Designing a nanobody against a helix-turn-helix transcriptional regulator

A surface that mixes exposed hydrocarbon with acidic side chains and backbone polar groups poses a chemical problem: a binder must cover the greasy parts without leaving polar ones buried and unpaired. Here that surface belonged to a helix-turn-helix transcriptional regulator from Oceanospirillales, and the binder was a nanobody. All structures and binding outcomes below came from computation, not experiment.

Target sequence: MNEPTNVQIINDNAGQPAFAVVPYSEWLKLSAHASDEALIPHEVVEIMVNKNVSLLSAWRRFKKLTQAEMGQRLNTTQAAVAQLEAVGNTPHEATLHRWANALNVSVDALRED

Starting nanobody: QVQLQESGGGLVQAGGSLRLSCAASGSISNAFALGWYRQAPGKQRELVAAIVSRGLTYYANSVKGRFTISRDNAANTVYLQMNSLKPEDTAVYYCNVRFQLSDGSFVDYWGQGTQVTVSS

Folding the sequences together gives this model.
């Protein structure tokens, strides 16, 4: 449910709503959601759905890179890239940082949750 | 085998809202993708909204800002909240759940569909 619990409305001189006061914990949830949408382009998520691939694979495809080219950036093999980006794999944090550097994106953009 | 049952469709005036529900006969917590598709007369079925893997969401451009997909893991249910409905949203809406099998392949389960009709 997206219903706020205790929202206070502060009106302007004309009686129109000017500000909303929300509990800080609710503000953190709203701000985090908006930030996530800005980090991961719509097309990346679309690739995940249409191609049945992981977020890492979707980003690589979005950047127009083959697994071999990604391997060159990561100083590893195509087979290792395939393993790392397989659906169901949970890459370690160090791996995510290497991919973020290789793709020139924020590491936060490579987290699925 | 997972069975899906949609509910919540119907006739609504333009500008109105509907909430679609899709109850699954089994756990959907491990699904690769949960989705809502729609098919208007004379058109191909199109993806409207999806939850992919662990929580990323996708929306077709035509519904962004108006529709919200969500899930209730305890109830094994997927929802589509449809606000600010337009006549162009008129279609049969289908629930989809997609799983990755142990061999790496994917299987889709579909509901029977629920009609949504938006009158002007």

Residues are numbered sequentially along each chain, not by an antibody scheme. Each trial modified the nanobody's running best, which changed only when a variant outperformed it.

Trial 1. S53T changed a CDR2 serine lying against target E112, and R98A removed a CDR3 arginine that hydrogen-bonded to target N52 and the V49 backbone. In predicted binding, the running best held a large advantage. T53 only grazed E112, and A98 made no lasting contact. Losing the arginine's hydrogen bonds was the likely cost.

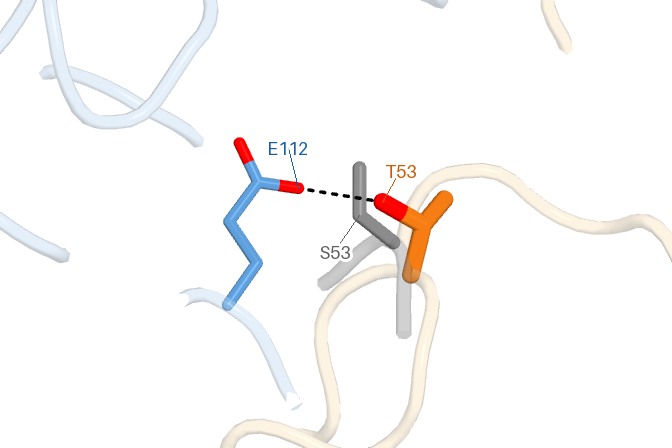
S53T beside target E112, with the old side chain gray, the new one orange and target residues blue. These views use one predicted model apiece and draw its polar contacts as dashes; a bond that most other predictions lack is treated as absent in the text.

Trial 2. F32S replaced a CDR1 ring resting on target N52, V53 and V87, while L56N replaced a CDR2 leucine nestled among target I40, V45, M48 and L55. The pair appeared to impair modelled binding severely. The variant could not be placed reliably, plausibly because two hydrophobic anchors had become polar at once.

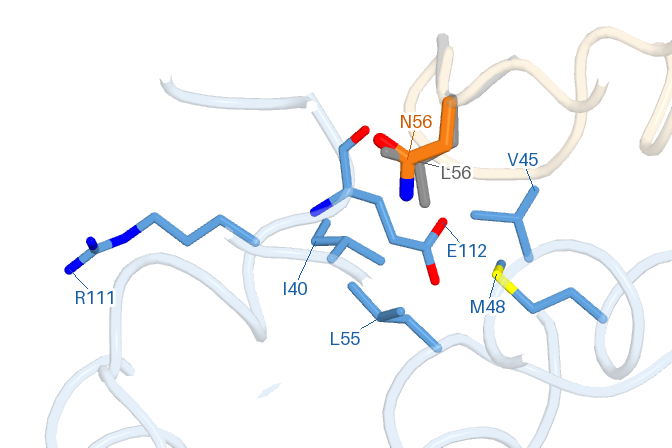
L56N superimposed on the earlier pose, near target I40, V45, M48 and L55.

Trial 3. S53R and R98K revisited the serine beside target E112 and the arginine bonded to target V49 and N52. The substitutions were roughly neutral for predicted affinity. R53 formed a salt bridge with E112, while K98 kept a bond to N52 but lost the backbone one. Gain and loss may have cancelled.

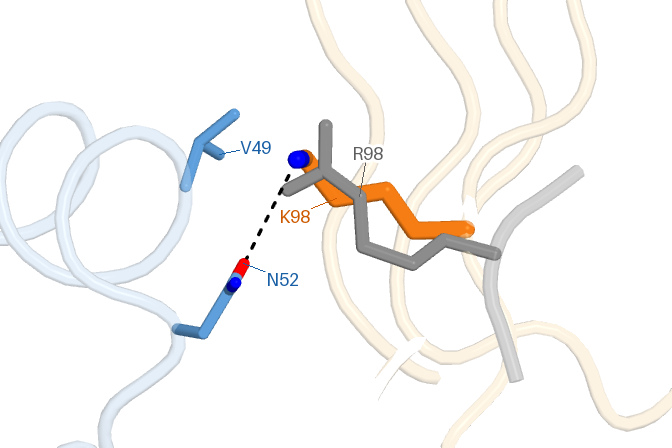
R98K with target V49 and N52.

Trial 4. G55N altered a CDR2 glycine at the fringe of target E112, and R98K again replaced the arginine bonded to target V49 and N52. The computed comparison favored the variant, which became the running best. K98 bonded to N52, binder F32 gained target M48, and N55 merely brushed target E112 and D113. Comparison with trial 3 suggested that lysine's partner substitution mattered, though these contacts did not explain the gain.

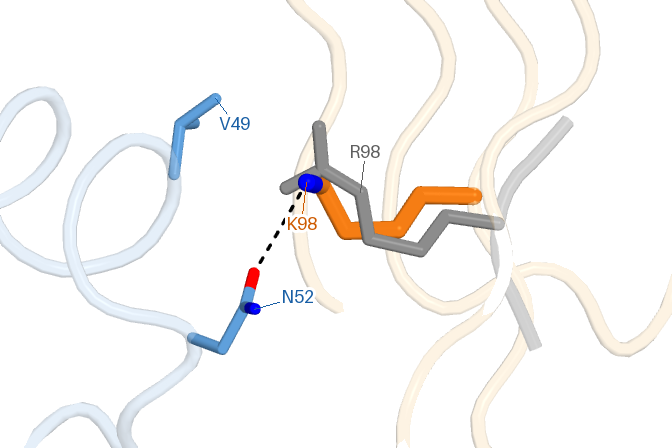
R98K near target V49 and N52.

Trial 5. In CDR3, Q100V replaced a glutamine touching target V87, and V107T a valine without steady target contact. Together they appeared to weaken modelled binding. V100 still met V87 and T107 stayed off the interface, leaving the decline unexplained.

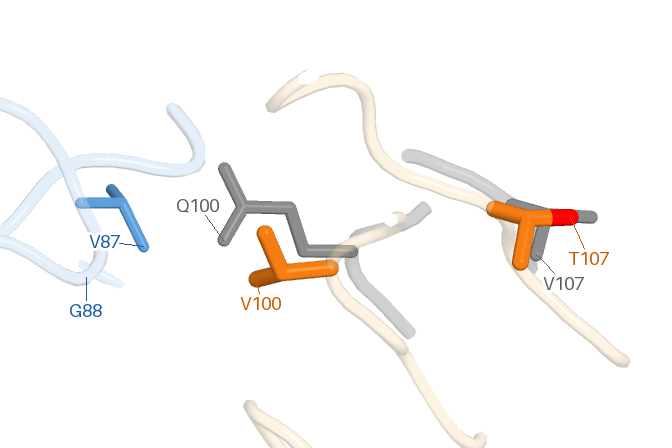
Q100V and V107T, with target V87 and G88.

Trial 6. A50F enlarged a CDR2 alanine just within reach of target V49, and K98N shortened the lysine bonded to target N52. The substitutions reduced predicted affinity. F50 lay against V49, but N98 scarcely reached N52, suggesting that position 98 needed a long hydrogen-bond donor.

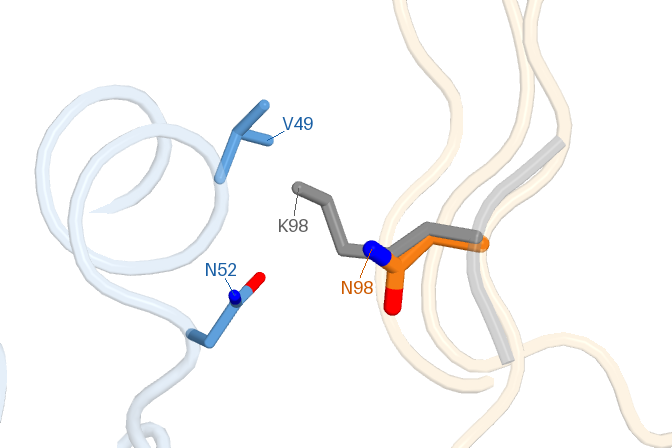
K98N with target V49 and N52.

Trial 7. F32L removed the ring touching target M48, N52 and V87, and Y59F changed a CDR2 residue whose backbone bonded to target H42. Predicted binding strongly favored the running best. L32 only skimmed V87, and F59 lost the H42 bond. Binder K98 also let go of N52, and binder F106 of V87, so the ring may have supported its neighbors.

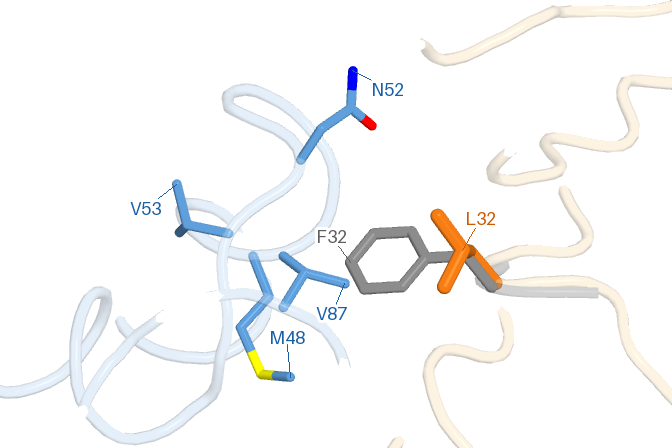
F32L with target M48, N52, V53 and V87.

Trial 8. A33K lengthened a CDR1 alanine that had no stable contact, and Q100V again replaced the glutamine at target V87. The pair appeared to improve modelled binding and was carried forward. K33 bonded to target N52 and the V49 backbone, as the original R98 had, while V100 kept V87. Binder R54 also gained bonds to the target backbone at D108 and R111. These new bonds probably helped, although neither substitution was tested alone.

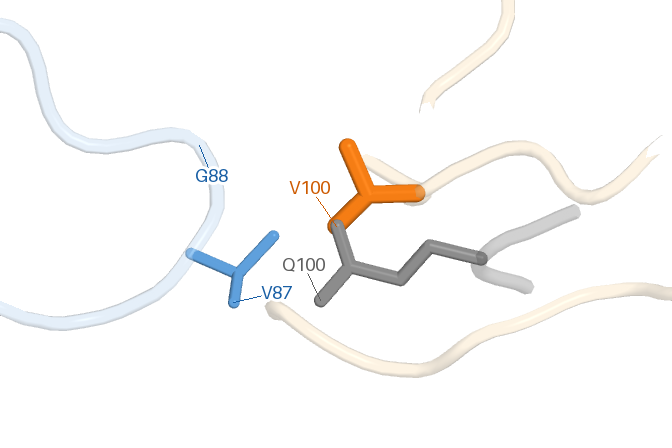
Q100V with target V87 and G88.

Trial 9. S53P replaced a serine now hydrogen-bonded to target E112, and V107T again changed the noncontacting valine. The substitutions enhanced predicted affinity, and both were kept. P53 rested against target M48 and E112, while T107 remained uninvolved. Proline may have added nonpolar contact and stiffened CDR2.

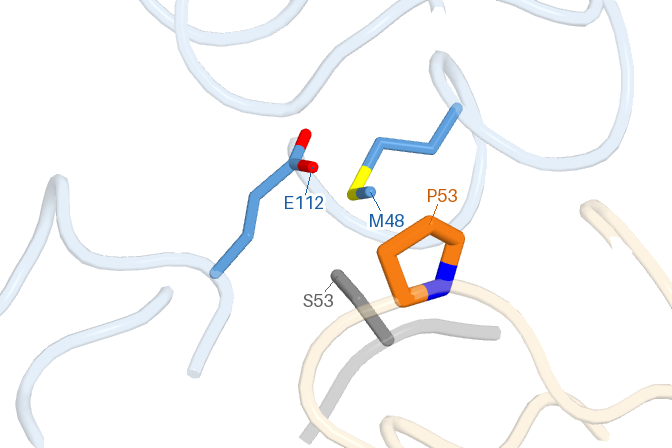
S53P with target M48 and E112.

Trial 10. K33Q replaced the lysine bonded to target N52 and the V49 backbone, and A50Q the alanine now touching V49. The running best had the advantage in computed binding. Q33 retained only the N52 bond, and Q50 hardly met V49. Glutamine apparently could not bridge both of lysine's partners.

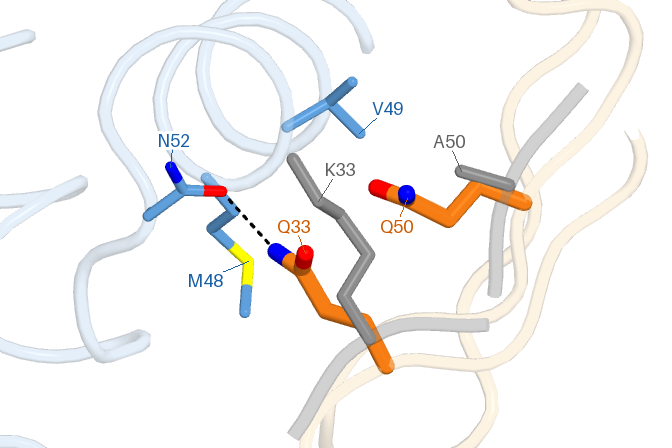
K33Q and A50Q with target M48, V49 and N52.

Trial 11. F32L replaced the ring on target N52, V53 and V87, and A50I the alanine on target V49. They appeared to impair modelled binding. I50 kept V49, but L32 lost V53, and binder F106 again left V87. Leucine seemed too small to fill in for the ring.

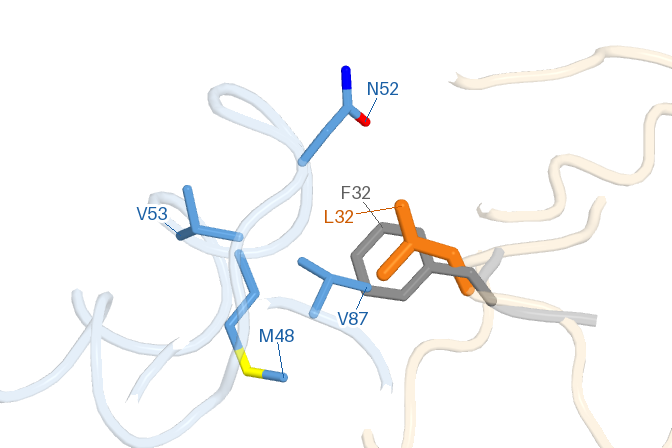
F32L near target M48, N52, V53 and V87.

Trial 12. A50Q changed the alanine at target V49, and Y58R a CDR2 tyrosine covering target E46 and V49. The substitutions sharply reduced predicted affinity. No dependable binding geometry emerged. Arginine might have paired with E46, but two polar replacements probably suited the hydrophobic V49 poorly.

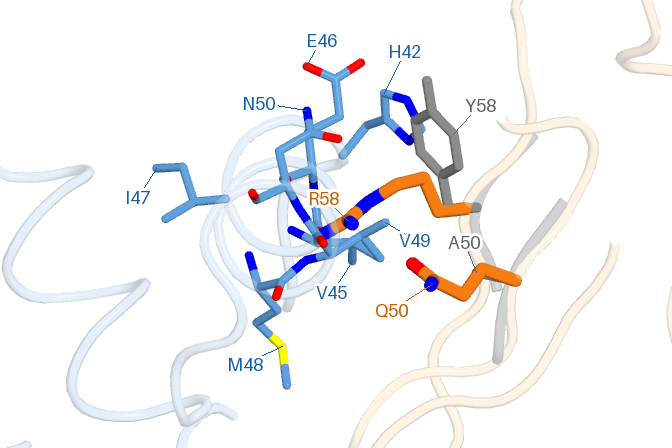
Y58R and A50Q overlaid on the earlier pose, near target H42, E46 and V49.

Trial 13. P53A replaced the proline against target M48 and E112, and Y58H the tyrosine over target E46 and V49. Predicted binding was about a tie, so the running best stood. A53 kept only E112, while H58 preserved both contacts. A smaller ring seemed adequate at 58, and proline was evidently not indispensable.

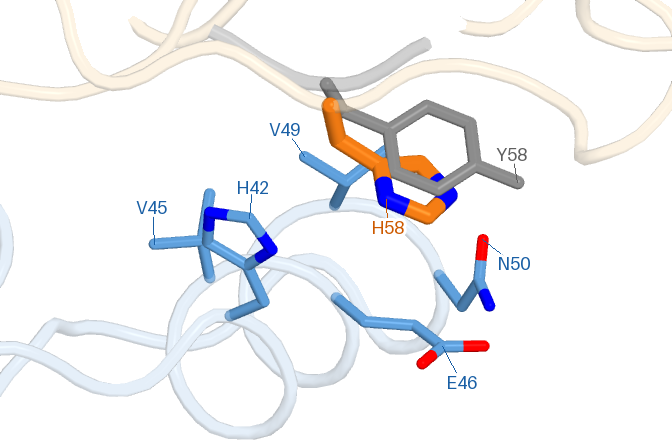
Y58H with target H42, E46 and V49.

Trial 14. K33Q again removed the lysine bridging target V49 and N52, while V100A trimmed the valine on target V87. The pair appeared to weaken modelled binding. A100 still touched V87, but Q33 made only glancing contacts, reinforcing the inferred value of lysine's bonds.

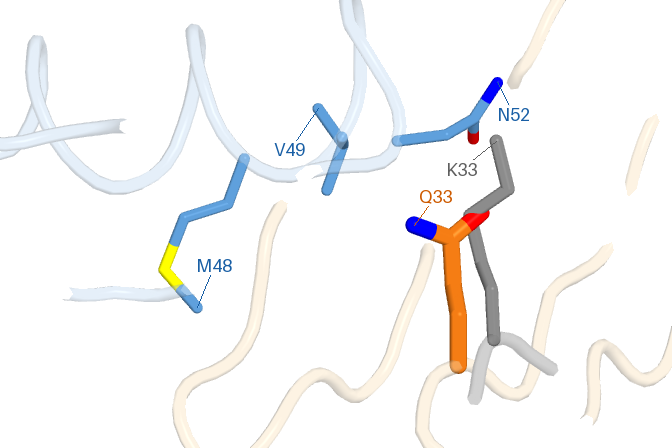
K33Q with target M48, V49 and N52.

Trial 15. R54Y replaced a CDR2 arginine that touched target I40 and bonded to the target backbone at D108, R111 and E112. V100S replaced the valine on target V87. The substitutions lowered predicted affinity. Y54 lay against target L55, R111 and E112 without those bonds, and S100 nearly lost V87. Either loss could have contributed.

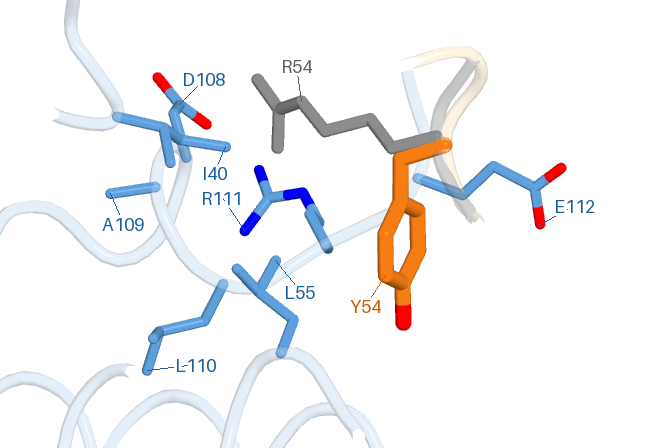
R54Y with target I40, L55, D108, R111 and E112.

Trial 16. R54W replaced the same backbone-binding arginine, and V100T the valine at target V87. Computed binding favored the running best by a wide margin. T100 kept V87, and W54 touched target M48, L55 and E112 but formed no hydrogen bonds. Aromatic bulk apparently could not replace arginine's multiple donors.

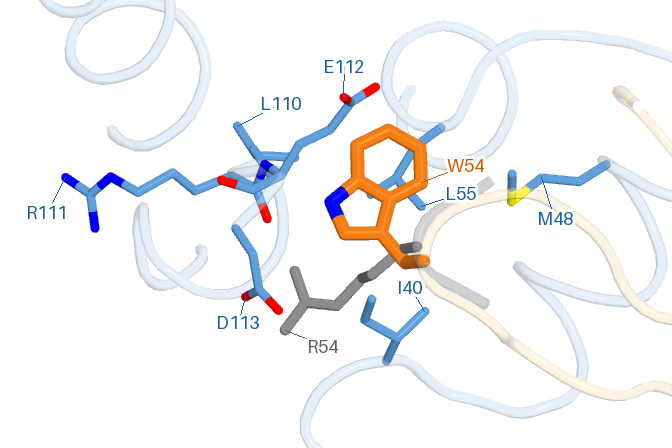
R54W with target M48, L55, R111 and E112.

Trial 17. P53S removed the proline on target M48 and E112, and V100P changed the valine on target V87. They appeared to impair modelled binding. S53 bonded to E112, and P100 kept V87. Binder R54 gained a salt bridge to target D113 but lost target I40 and the D108 backbone, perhaps an unfavorable exchange.

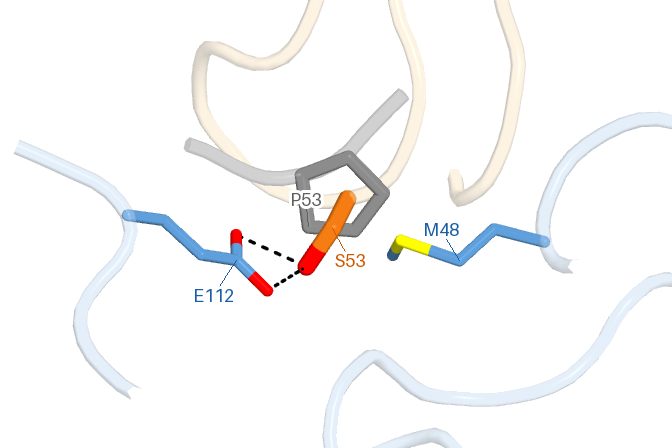
P53S with target M48 and E112.

Trial 18. R54Y again replaced the backbone-binding arginine, while F106Y added a hydroxyl to a CDR3 ring touching target N52 and V87. The substitutions greatly reduced predicted affinity. Y54 again lacked arginine's bonds, and Y106 bonded to the N52 backbone but left V87. One new bond seemingly could not repay these losses.

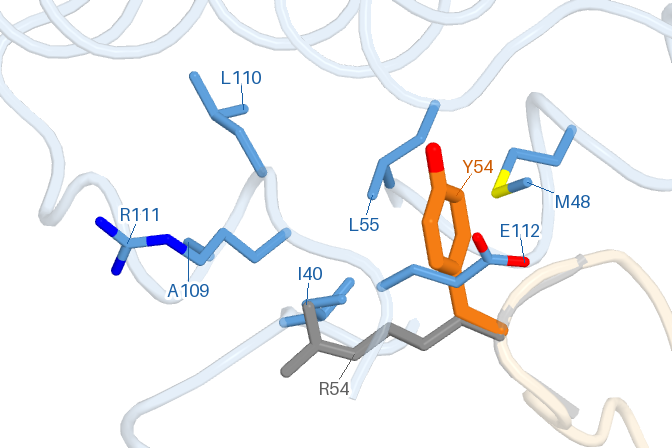
R54Y with target I40, L55, R111 and E112.

Trial 19. P53M replaced the proline against target M48 and E112, and L56F the leucine against target I40 and V45. The running best had a large predicted advantage. M53 kept its contacts and F56 reached additional residues, including target M48 and L55. However, binder R54 lost I40 and its bonds to target D108 and R111, suggesting that bulkier neighbors displaced it.

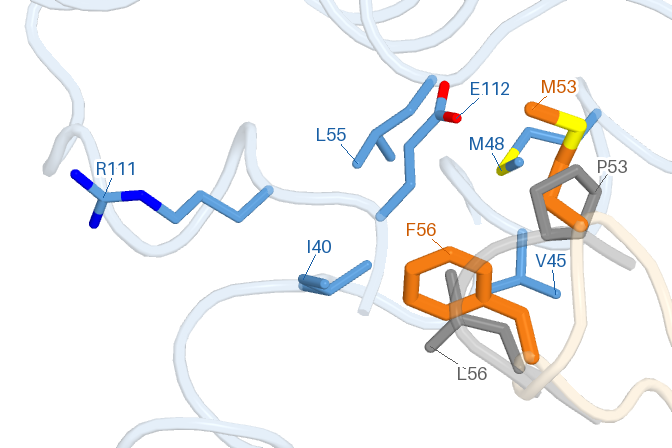
L56F and P53M with target I40, V45, M48, L55, R111 and E112.

The best design overall came from trial 9 and carried A33K, S53P, G55N, R98K, Q100V and V107T. Its predicted binding far exceeded the starting nanobody's, and its interface was modelled with confidence.

Final nanobody: QVQLQESGGGLVQAGGSLRLSCAASGSISNAFKLGWYRQAPGKQRELVAAIVPRNLTYYANSVKGRFTISRDNAANTVYLQMNSLKPEDTAVYYCNVKFVLSDGSFTDYWGQGTQVTVSS

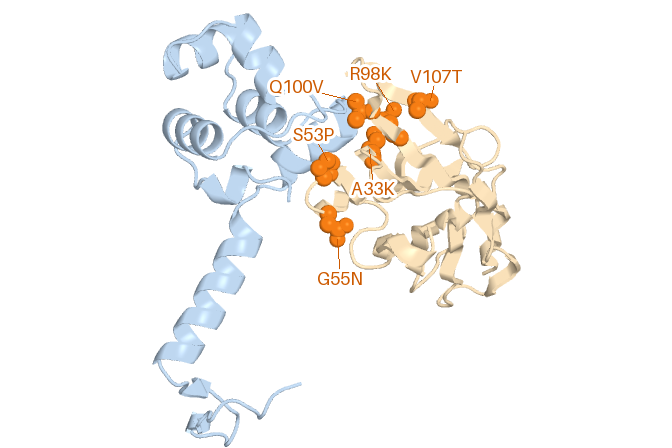
The final complex, with the target pale blue, the binder pale orange and side chains changed from the start as orange spheres.

Because substitutions came in pairs, the lessons for single positions remain inferences. The predictions favored long, basic hydrogen-bond donors at two places: binder K33, supported by K98, at target N52 and the V49 backbone, and binder R54 at the target backbone around D108 and R111. They also favored hydrophobic cover, from binder F32 and F106 near target N52 and V87, and from binder L56 at target I40 and V45. Target V49 was best served by a small residue at binder position 50 and a ring at 58, while compact proline or alanine suited binder position 53. The models argued against shrinking F32, shortening the basic side chains, putting an aromatic residue at 54, crowding R54 with bulky neighbors, or making the hydrophobic anchors polar.